# Side chains at an antibody interface with a structural head protein

The target is a structural head protein, or possibly one domain of it. Its binding site is made of strands, neighbouring loops and the edge of a helix, and mixes aromatic, polar and charged residues. The binder is an antibody Fv with heavy and light chains.

Target sequence: MQHVTVKTMNSGLKVIDLDGIRLKEKNIIQLRSIMNHDAAKQSSAFMHHDSQFNNVRIEFWREPSARIISLIKDAVA

Starting binder: VH: EVQLVQSGAEVKKPGSSVKVSCKASGYTSTINNIHWVRQAPGQSLEWIGYIDTGAGYTDYNQKFKNRATLTVDNPTNTAYMELSSLRSEDTAFYYCVNIFDLRFYWGQGTLVTVSS VL: DIQLTQSPSTLSASVGDRVTITCRASESLGEGELIGLTWFQQKPGKAPKLLMYAVSKLHSGVPSRFSGSGSGTEFTLTISSLQPDDFATYYCQQILGPRFSFGQGTKVEVK

This is the structural model for those sequences.
């Protein structure tokens, strides 16, 4: 089960780190689709996908809403 | 500390293409994003686009969407920006930028001059 | 797209002066804990150098004479006592979604 936890970096930047071992291709596709959702744009979300280890980091340059967090949780459930 | 080293200055004719490289070094971890920004002499900065270096996901400023292509070669830790159908107003310094934890790491810039 | 308008476009000042540069956004950048409003310094022929991020957070190695403030649509960069090294062009920048926006720049030049 993939845990979705919002972490705060030293700068104050909010991030979600997703373990690539627990991610399938369908999860990656759905996460990328979510980045085009209004909730992601309003949170200034950036998705980074490390193809070597399949890890994903989502950075929020603006405070993430409950909506975008819920969408991410559903995508990796 | 990330260091970004860009390819050298280029002189191009209108209608041609240019491909600027940006090699990341200084720390062995793979960087996960590169933004491209340009600045015409004496003008403001202008965002071209962004690439996720892992999966190659890209997003472009609408102004450049049909002419700019961002790519990455992960084995060499090098990102590329190609701009086609060049015109004189594309004369600018082109910068690659990596962002980590709100810190901006800029390449040294590549002057691209478009003239007859 | 969010437009950033800086004022003044050019500022003449002397060493020791207090300098204030304003950046106005066409729509609110937010009121919360994190606002992606950044200030850069650029000297001729060089890449922009990060000064401040998240409105008021000083980047490592930047002198404390630089400060930033603001929220919503109006933000300021202040240099409390201008030094010879501070004659440069200053840019504000914001990020909402994938797009960066940049102010047009404020050139601080010797009086």
């Amino acid at each position: 089960m993939q845990h979705v936890t919002v972490k705060t970096m030293n700068s104050g930047l909010k991030v979600i780190d997703l373990d690539g071992i627990r991610l399938k291709e369908k999860n990656i596709i759905q996460l990328r689709s979510i980045m085009n959702h209004d909730a992601a744009k309003q949170s200034s979300a950036f998705m980074h996908h490390d193809s070597q280890f399949n890890n994903v980091r989502i950075e929020f340059w603006r405070e993430p809403s409950a909506r975008i967090i819920s969408l991410i949780k559903d995508a990796v459930a | 500390e990330v260091q970004l080293v860009q390819s050298g200055a280029e002189v191009k004719k209108p209608g041609s293409s240019v491909k600027v490289s940006c090699k990341a070094s200084g720390y062995t971890s793979t960087i996960n994003n590169i933004h491209w920004v340009r600045q015409a002499p004496g003008q403001s900065l202008e965002w071209i686009g962004y690439i996720d270096t892992g999966a190659g996901y890209t997003d472009y400023n609408q102004k450049f969407k049909n002419r700019a292509t961002l790519t990455v070669d992960n084995p060499t830790n090098t990102a590329y920006m190609e701009l086609s159908s060049l015109r004189s107003e594309d004369t600018a310094f082109y910068y690659c930028v990596n962002i980590f934890d709100l810190r901006f790491y800029w390449g040294q810039g590549t002057l691209v001059t478009v003239s007859s | 797209d969010i437009q950033l308008t800086q004022s003044p476009s050019t500022l003449s000042a002397s060493v020791g002066d207090r300098v204030t540069i304003t950046c106005r956004a066409s729509e609110s950048l937010g009121e919360g804990e994190l606002i992606g409003l950044t200030w850069f310094q650029q000297k001729p022929g060089k890449a922009p150098k990060l000064l401040m991020y998240a409105v008021s957070k000083l980047h490592s190695g930047v002198p404390s004479r630089f400060s930033g403030s603001g929220s919503g649509t109006e933000f300021t960069l202040t240099i409390s006592s201008l030094q010879p090294d501070d004659f440069a062009t200053y840019y504000c920048q914001q990020i909402l979604g994938p797009r960066f926006s940049f102010g047009q720049g404020t050139k601080v030049e010797v009086k």

All structures and binding effects here are computed estimates that await experimental testing. Numbering runs sequentially along each chain rather than following an antibody scheme. Residues labelled heavy or light belong to the binder, and all others to the target. Each mutant is made from, and compared with, the template, meaning the best design so far.

## The loops facing Ser11, Ser44 and Trp61

What does heavy I99V/D101F do to affinity for the target?

Result: It lowers predicted affinity. In the template's CDR3, heavy Ile99 rests against Trp61 and heavy Asp101 hydrogen bonds to Ser11. The mutant has no reliable modelled position on the target. Valine shortens one side chain and phenylalanine cannot make the other's hydrogen bond, but their effects are not separable here.

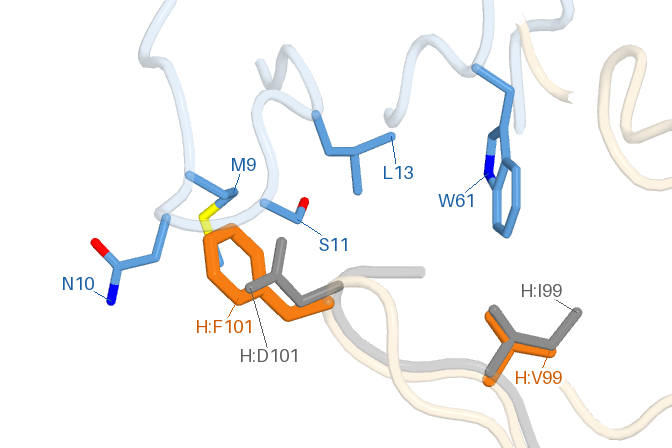
Heavy I99V/D101F is overlaid on the template's pose near Ser11 and Trp61, with old side chains gray, new ones orange and target residues blue. The close-ups each come from a single predicted structure, whose polar contacts are dashed; the text counts only contacts that most of the models share.

Is light G97E likely to strengthen binding?

Result: No, it is predicted to weaken it. Light Gly97, in CDR3, hydrogen bonds through its backbone to Lys41 and Ser44. With glutamate there, the binding mode becomes uncertain. The loop may depend on glycine's small size or its backbone freedom.

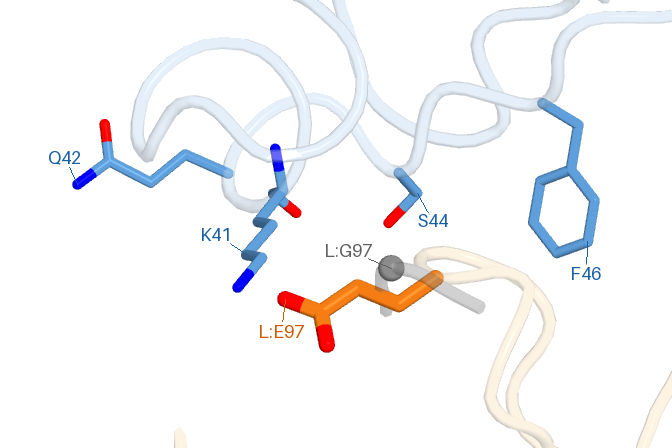
Light G97E is overlaid on the template's pose near Lys41, Ser44 and Phe46.

Could heavy F104D with light L34Y cost the binder some of its grip?

Result: Yes, the predicted grip loosens. Heavy Phe104 in CDR3 and light Leu34 in CDR1 both lie against Trp61, and the leucine also meets Leu13. The mutant cannot be placed with confidence. A new charge beside these nonpolar groups, a bulkier ring, or both could be responsible.

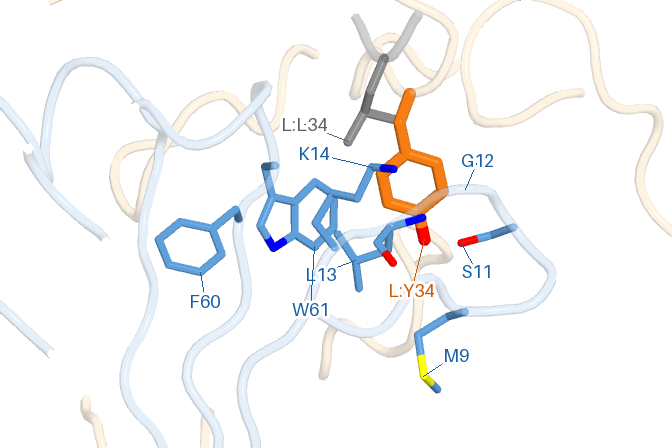
Light L34Y is overlaid on the template's pose near Leu13 and Trp61.

## Heavy CDR2 and the two CDR3 loops

True or false: heavy D52K/Y57S would cost the binder some of its binding?

Result: True, predicted binding falls. In CDR2, heavy Asp52 only grazes Met47 and heavy Tyr57 only grazes Asn36. The mutant reverses a charge, removes a ring and yields no dependable pose. Such faint contacts do not explain the loss.

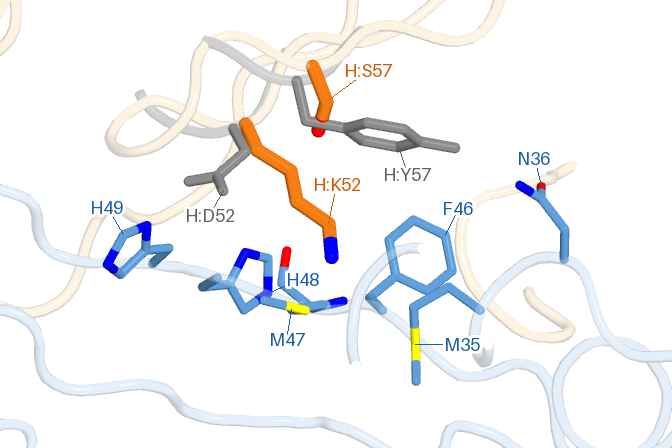
Heavy D52K/Y57S is overlaid on the template's pose near Asn36 and Met47.

Does light I95D represent an improvement in binding?

Result: No, it is a predicted regression. Light Ile95, in CDR3, sits against Phe46 and Trp61 while its backbone hydrogen bonds to Ser44. The aspartate mutant has no convincing pose. A carboxylate probably gives up too much contact with water to be comfortable beside two aromatic rings.

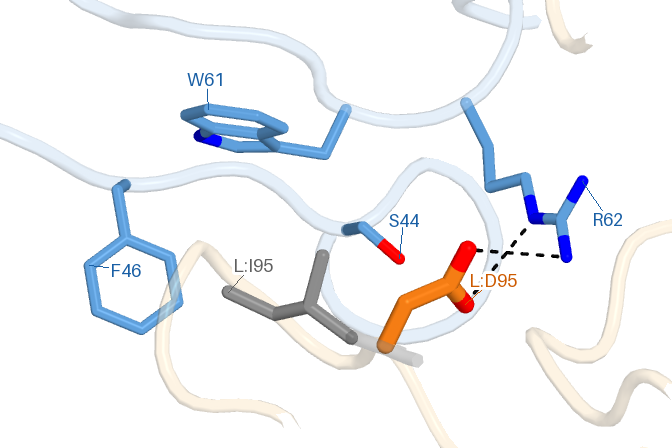
Light I95D is shown with Ser44, Phe46 and Trp61.

What does heavy D101L do to affinity?

Result: Predicted affinity drops. Leucine resembles heavy Asp101 in shape but cannot accept a hydrogen bond from Ser11, and the mutant's placement is unresolved. Because this replacement stands alone, it suggests that the position needs polar chemistry.

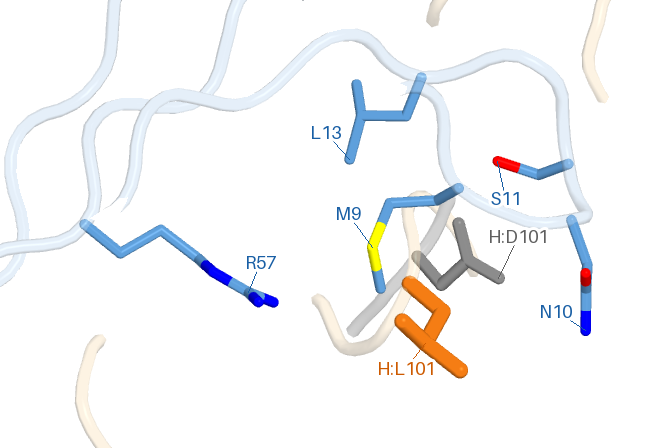
Heavy D101L is overlaid on the template's pose near Asn10 and Ser11.

Is heavy D52N likely to strengthen binding?

Result: No, the prediction is for weaker binding. Asparagine keeps the size of heavy Asp52 and removes its charge, yet no trustworthy pose emerges. The light touch on Met47 offers no explanation. Together with the lysine mutant, this hints that the negative charge matters.

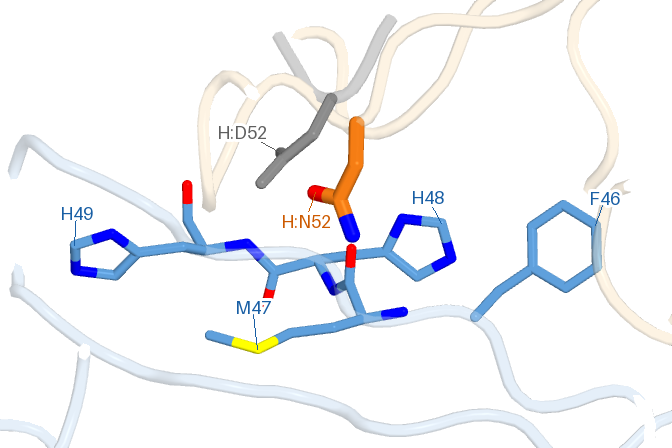
Heavy D52N is overlaid on the template's pose near Met47 and His48.

Could heavy D101Y with light G97S loosen the binder's grip?

Result: Yes, the computed grip weakens. A large ring replaces the carboxylate that bonds to Ser11, and a side chain appears on the glycine that bonds to Lys41 and Ser44. The mutant's position is uncertain, and either replacement could be the cause.

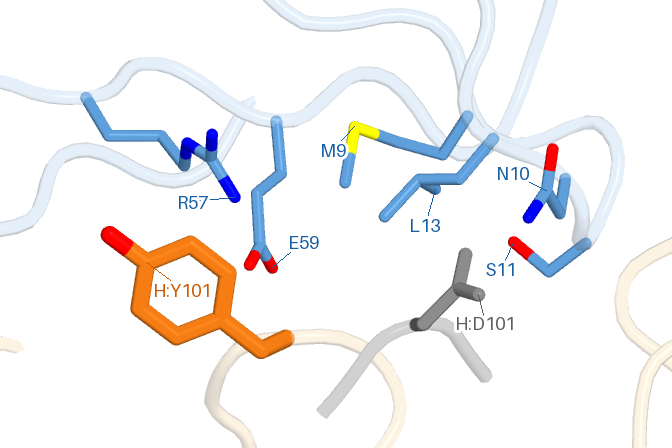
Heavy D101Y is shown with Met9, Asn10, Ser11 and Leu13.

True or false: light G97K would cost the binder some binding?

Result: True, binding is expected to decline. With lysine in place of light Gly97, no reliable pose preserves the backbone bonds to Lys41 and Ser44. Since both charges fare poorly, the likelier problem is having a side chain here at all.

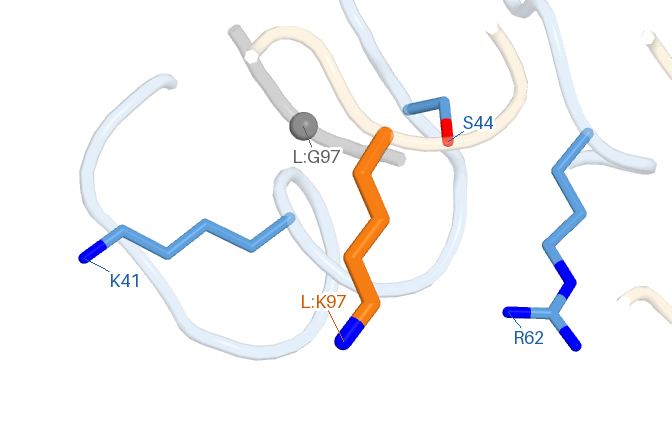
Light G97K is overlaid on the template's pose near Lys41, Ser44 and Arg62.

## The loops along Arg32, Phe46 and His48

Does heavy N33S with light I95Y represent an improvement?

Result: No, predicted binding is about the same, so the template stays. Heavy Ser33, in CDR1, brushes His48 just as the asparagine does. Light Tyr95 keeps the isoleucine's contact with Trp61 but loses those with Phe46 and Ser44. Light Gly97 also loses its bond to Ser44, while heavy Phe100 gains contact with Met9. The gain may offset the losses, and a ring seems easier to accommodate at light position 95 than a charge.

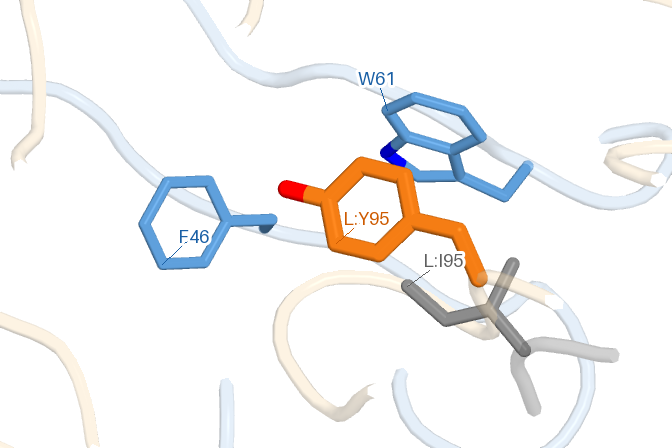
Light I95Y is shown with Phe46 and Trp61.

What does heavy Y57V with light L34A do to affinity?

Result: It raises predicted affinity, and this mutant becomes the template. Heavy Val57 nestles against Arg32, whereas the tyrosine only skims Asn36. Light Ala34 gives up the leucine's contacts with Leu13 and Trp61.

The binder shifts, and heavy Asp101 gains a hydrogen bond to the Asn10 backbone. Heavy Ile99 leaves Trp61, heavy Leu102 leaves Leu13, and light Leu96 leaves Arg62. Smaller side chains may allow a better overall fit, though neither replacement can be credited alone.

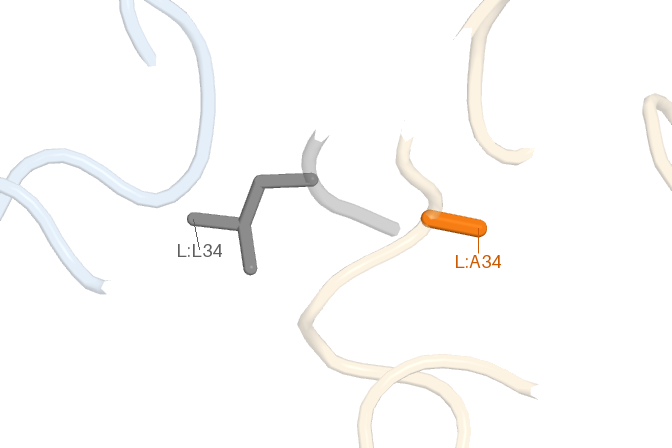
Light L34A is shown with the earlier binder overlaid on the new pose and no target residue near enough to draw.

Is heavy L102T with light G97S likely to strengthen binding?

Result: No, modelled binding weakens. In CDR3, heavy Thr102 keeps the leucine's contacts with Ser11 and Trp61 and adds Leu13. Light Ser97 loses the glycine's faint contact with Phe46.

The pose moves, bringing heavy Thr30 into a hydrogen bond with Ser51, heavy Asn32 against His49 and heavy Phe100 against His48. However, heavy Asp101 loses its bonds to Asn10 and Ser11, which plausibly outweighs those gains.

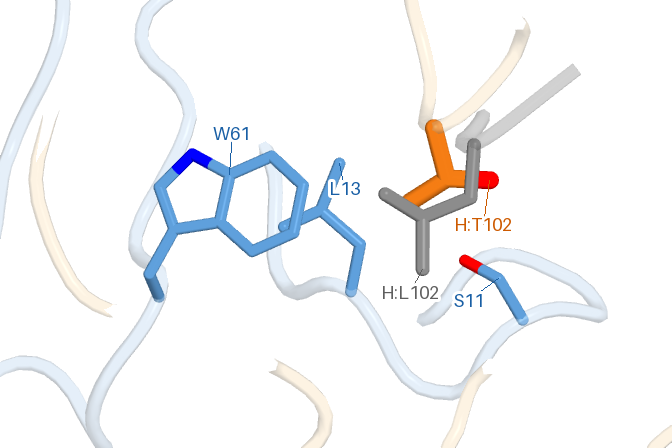
Heavy L102T is shown with Ser11, Leu13 and Trp61.

Could heavy Y50R with light G97T cost the binder some grip?

Result: Yes, the predicted grip loosens sharply. Heavy Tyr50, in CDR2, lies against Phe46, which light Gly97 also brushes. The mutant has no credible pose. Trading a ring for a flexible, charged chain may spoil that packing, while threonine may strain the light loop. Their shares are unknown.

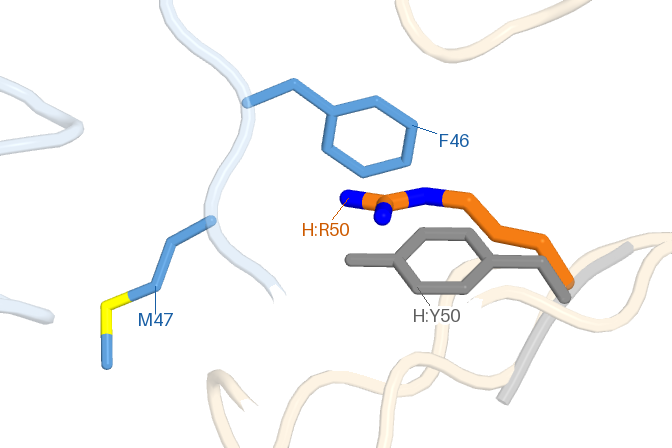
Heavy Y50R is overlaid on the template's pose near Phe46 and Met47.

## Light CDR1 and the CDR3 loops around Trp61

True or false: light I35L would cost the binder some binding?

Result: False, it gains predicted binding and becomes the template. Light Ile35, in CDR1, touches Trp61, whereas leucine settles against Gly12 and Leu13. Heavy Leu102 regains Leu13, and light Glu33 forms a backbone hydrogen bond with Trp61, although light Ile95 loses contact with that ring. The two side chains are equal in size and both nonpolar, so the benefit probably comes from moving the branch point.

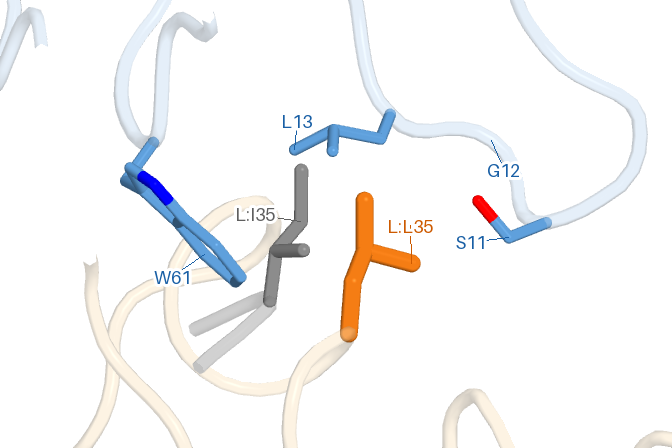
Light I35L is shown with Gly12, Leu13 and Trp61.

Does heavy I99V with light E33Q represent an improvement?

Result: Yes, it is a predicted improvement, and both replacements enter the template. Heavy position 99 has no steady target contact before or after. Light Glu33, in CDR1, has a salt bridge to Arg62 and a backbone bond to Trp61, but glutamine only grazes both residues. Elsewhere, the heavy Ala55 backbone gains a hydrogen bond to His49. The local contacts do not explain the gain, and neither replacement is tested alone.

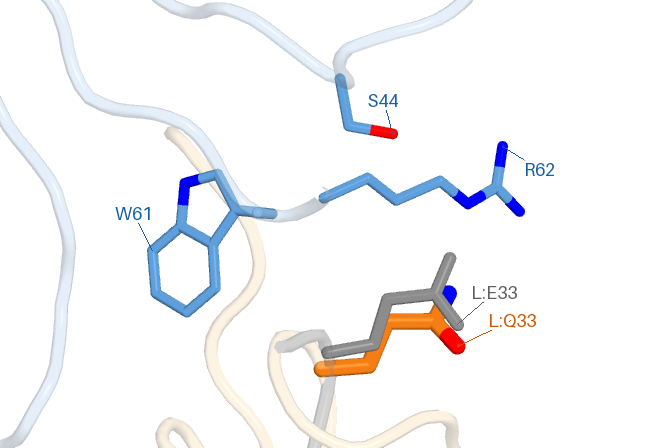
Light E33Q is shown with Ser44, Trp61 and Arg62.

What does light G97P do to affinity?

Result: It greatly lowers predicted affinity. Light Gly97 just brushes Phe46, Glu59 and Trp61, while proline presses against the two aromatic rings. Yet heavy Tyr50 loses contact with His48, and heavy Thr53 and Ala55 lose their backbone bonds to His49. Proline's bulk or rigidity appears to buy local packing at the expense of heavy CDR2.

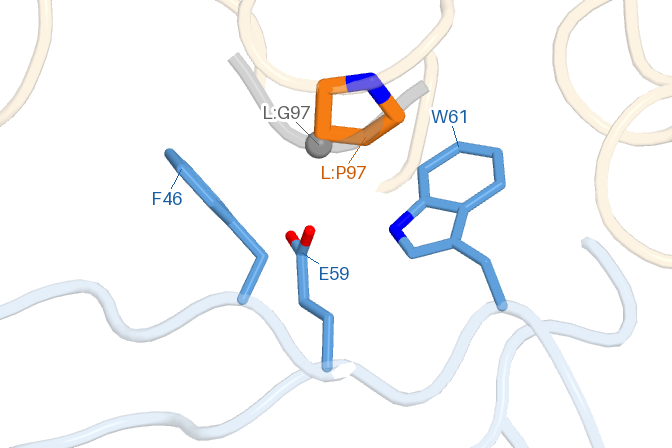
Light G97P is shown with Phe46, Glu59 and Trp61.

## What this target wants from a binder

The best design carries heavy Y57V/I99V and light E33Q/L34A/I35L. It is predicted to bind far better than the starting binder, with a confidently modelled interface.

Final binder: VH: EVQLVQSGAEVKKPGSSVKVSCKASGYTSTINNIHWVRQAPGQSLEWIGYIDTGAGVTDYNQKFKNRATLTVDNPTNTAYMELSSLRSEDTAFYYCVNVFDLRFYWGQGTLVTVSS VL: DIQLTQSPSTLSASVGDRVTITCRASESLGEGQALGLTWFQQKPGKAPKLLMYAVSKLHSGVPSRFSGSGSGTEFTLTISSLQPDDFATYYCQQILGPRFSFGQGTKVEVK

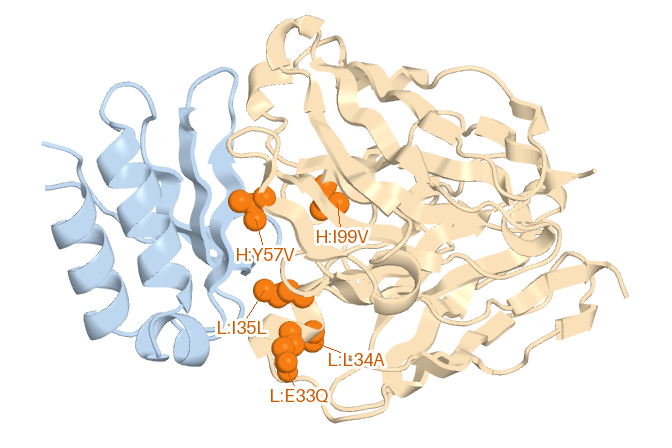
The final complex shows the target in pale blue, the binder in pale orange and the side chains that differ from the start as orange spheres.

Along the loop from Met9 to Leu13, the predictions favor a polar anchor with nonpolar neighbours. Heavy Asp101 hydrogen bonds to Ser11 and the Asn10 backbone. Light Leu35 covers Gly12 and Leu13, while heavy Leu102 spans Ser11, Leu13 and Trp61. Light Leu96 adds further packing on Trp61.

Along the strand from Phe46 to Asp50, they favor an aromatic side chain and close backbone pairing. Heavy Tyr50 meets Phe46 and His48, and the backbone of heavy residues 53 to 55 bonds to His49. At Arg32, heavy Val57 supplies compact packing and heavy Asp52 forms a salt bridge in the final model, which may explain why removing its charge fares poorly.

The predictions also favor keeping glycine at light position 97, since every mutant with a side chain there does worse. They argue against nonpolar or aromatic residues at heavy position 101, loss of the negative charge at heavy position 52, and aspartate at light position 95. Extra packing appears worthwhile only when the hydrogen bonds to Asn10, Ser11 and His49 survive.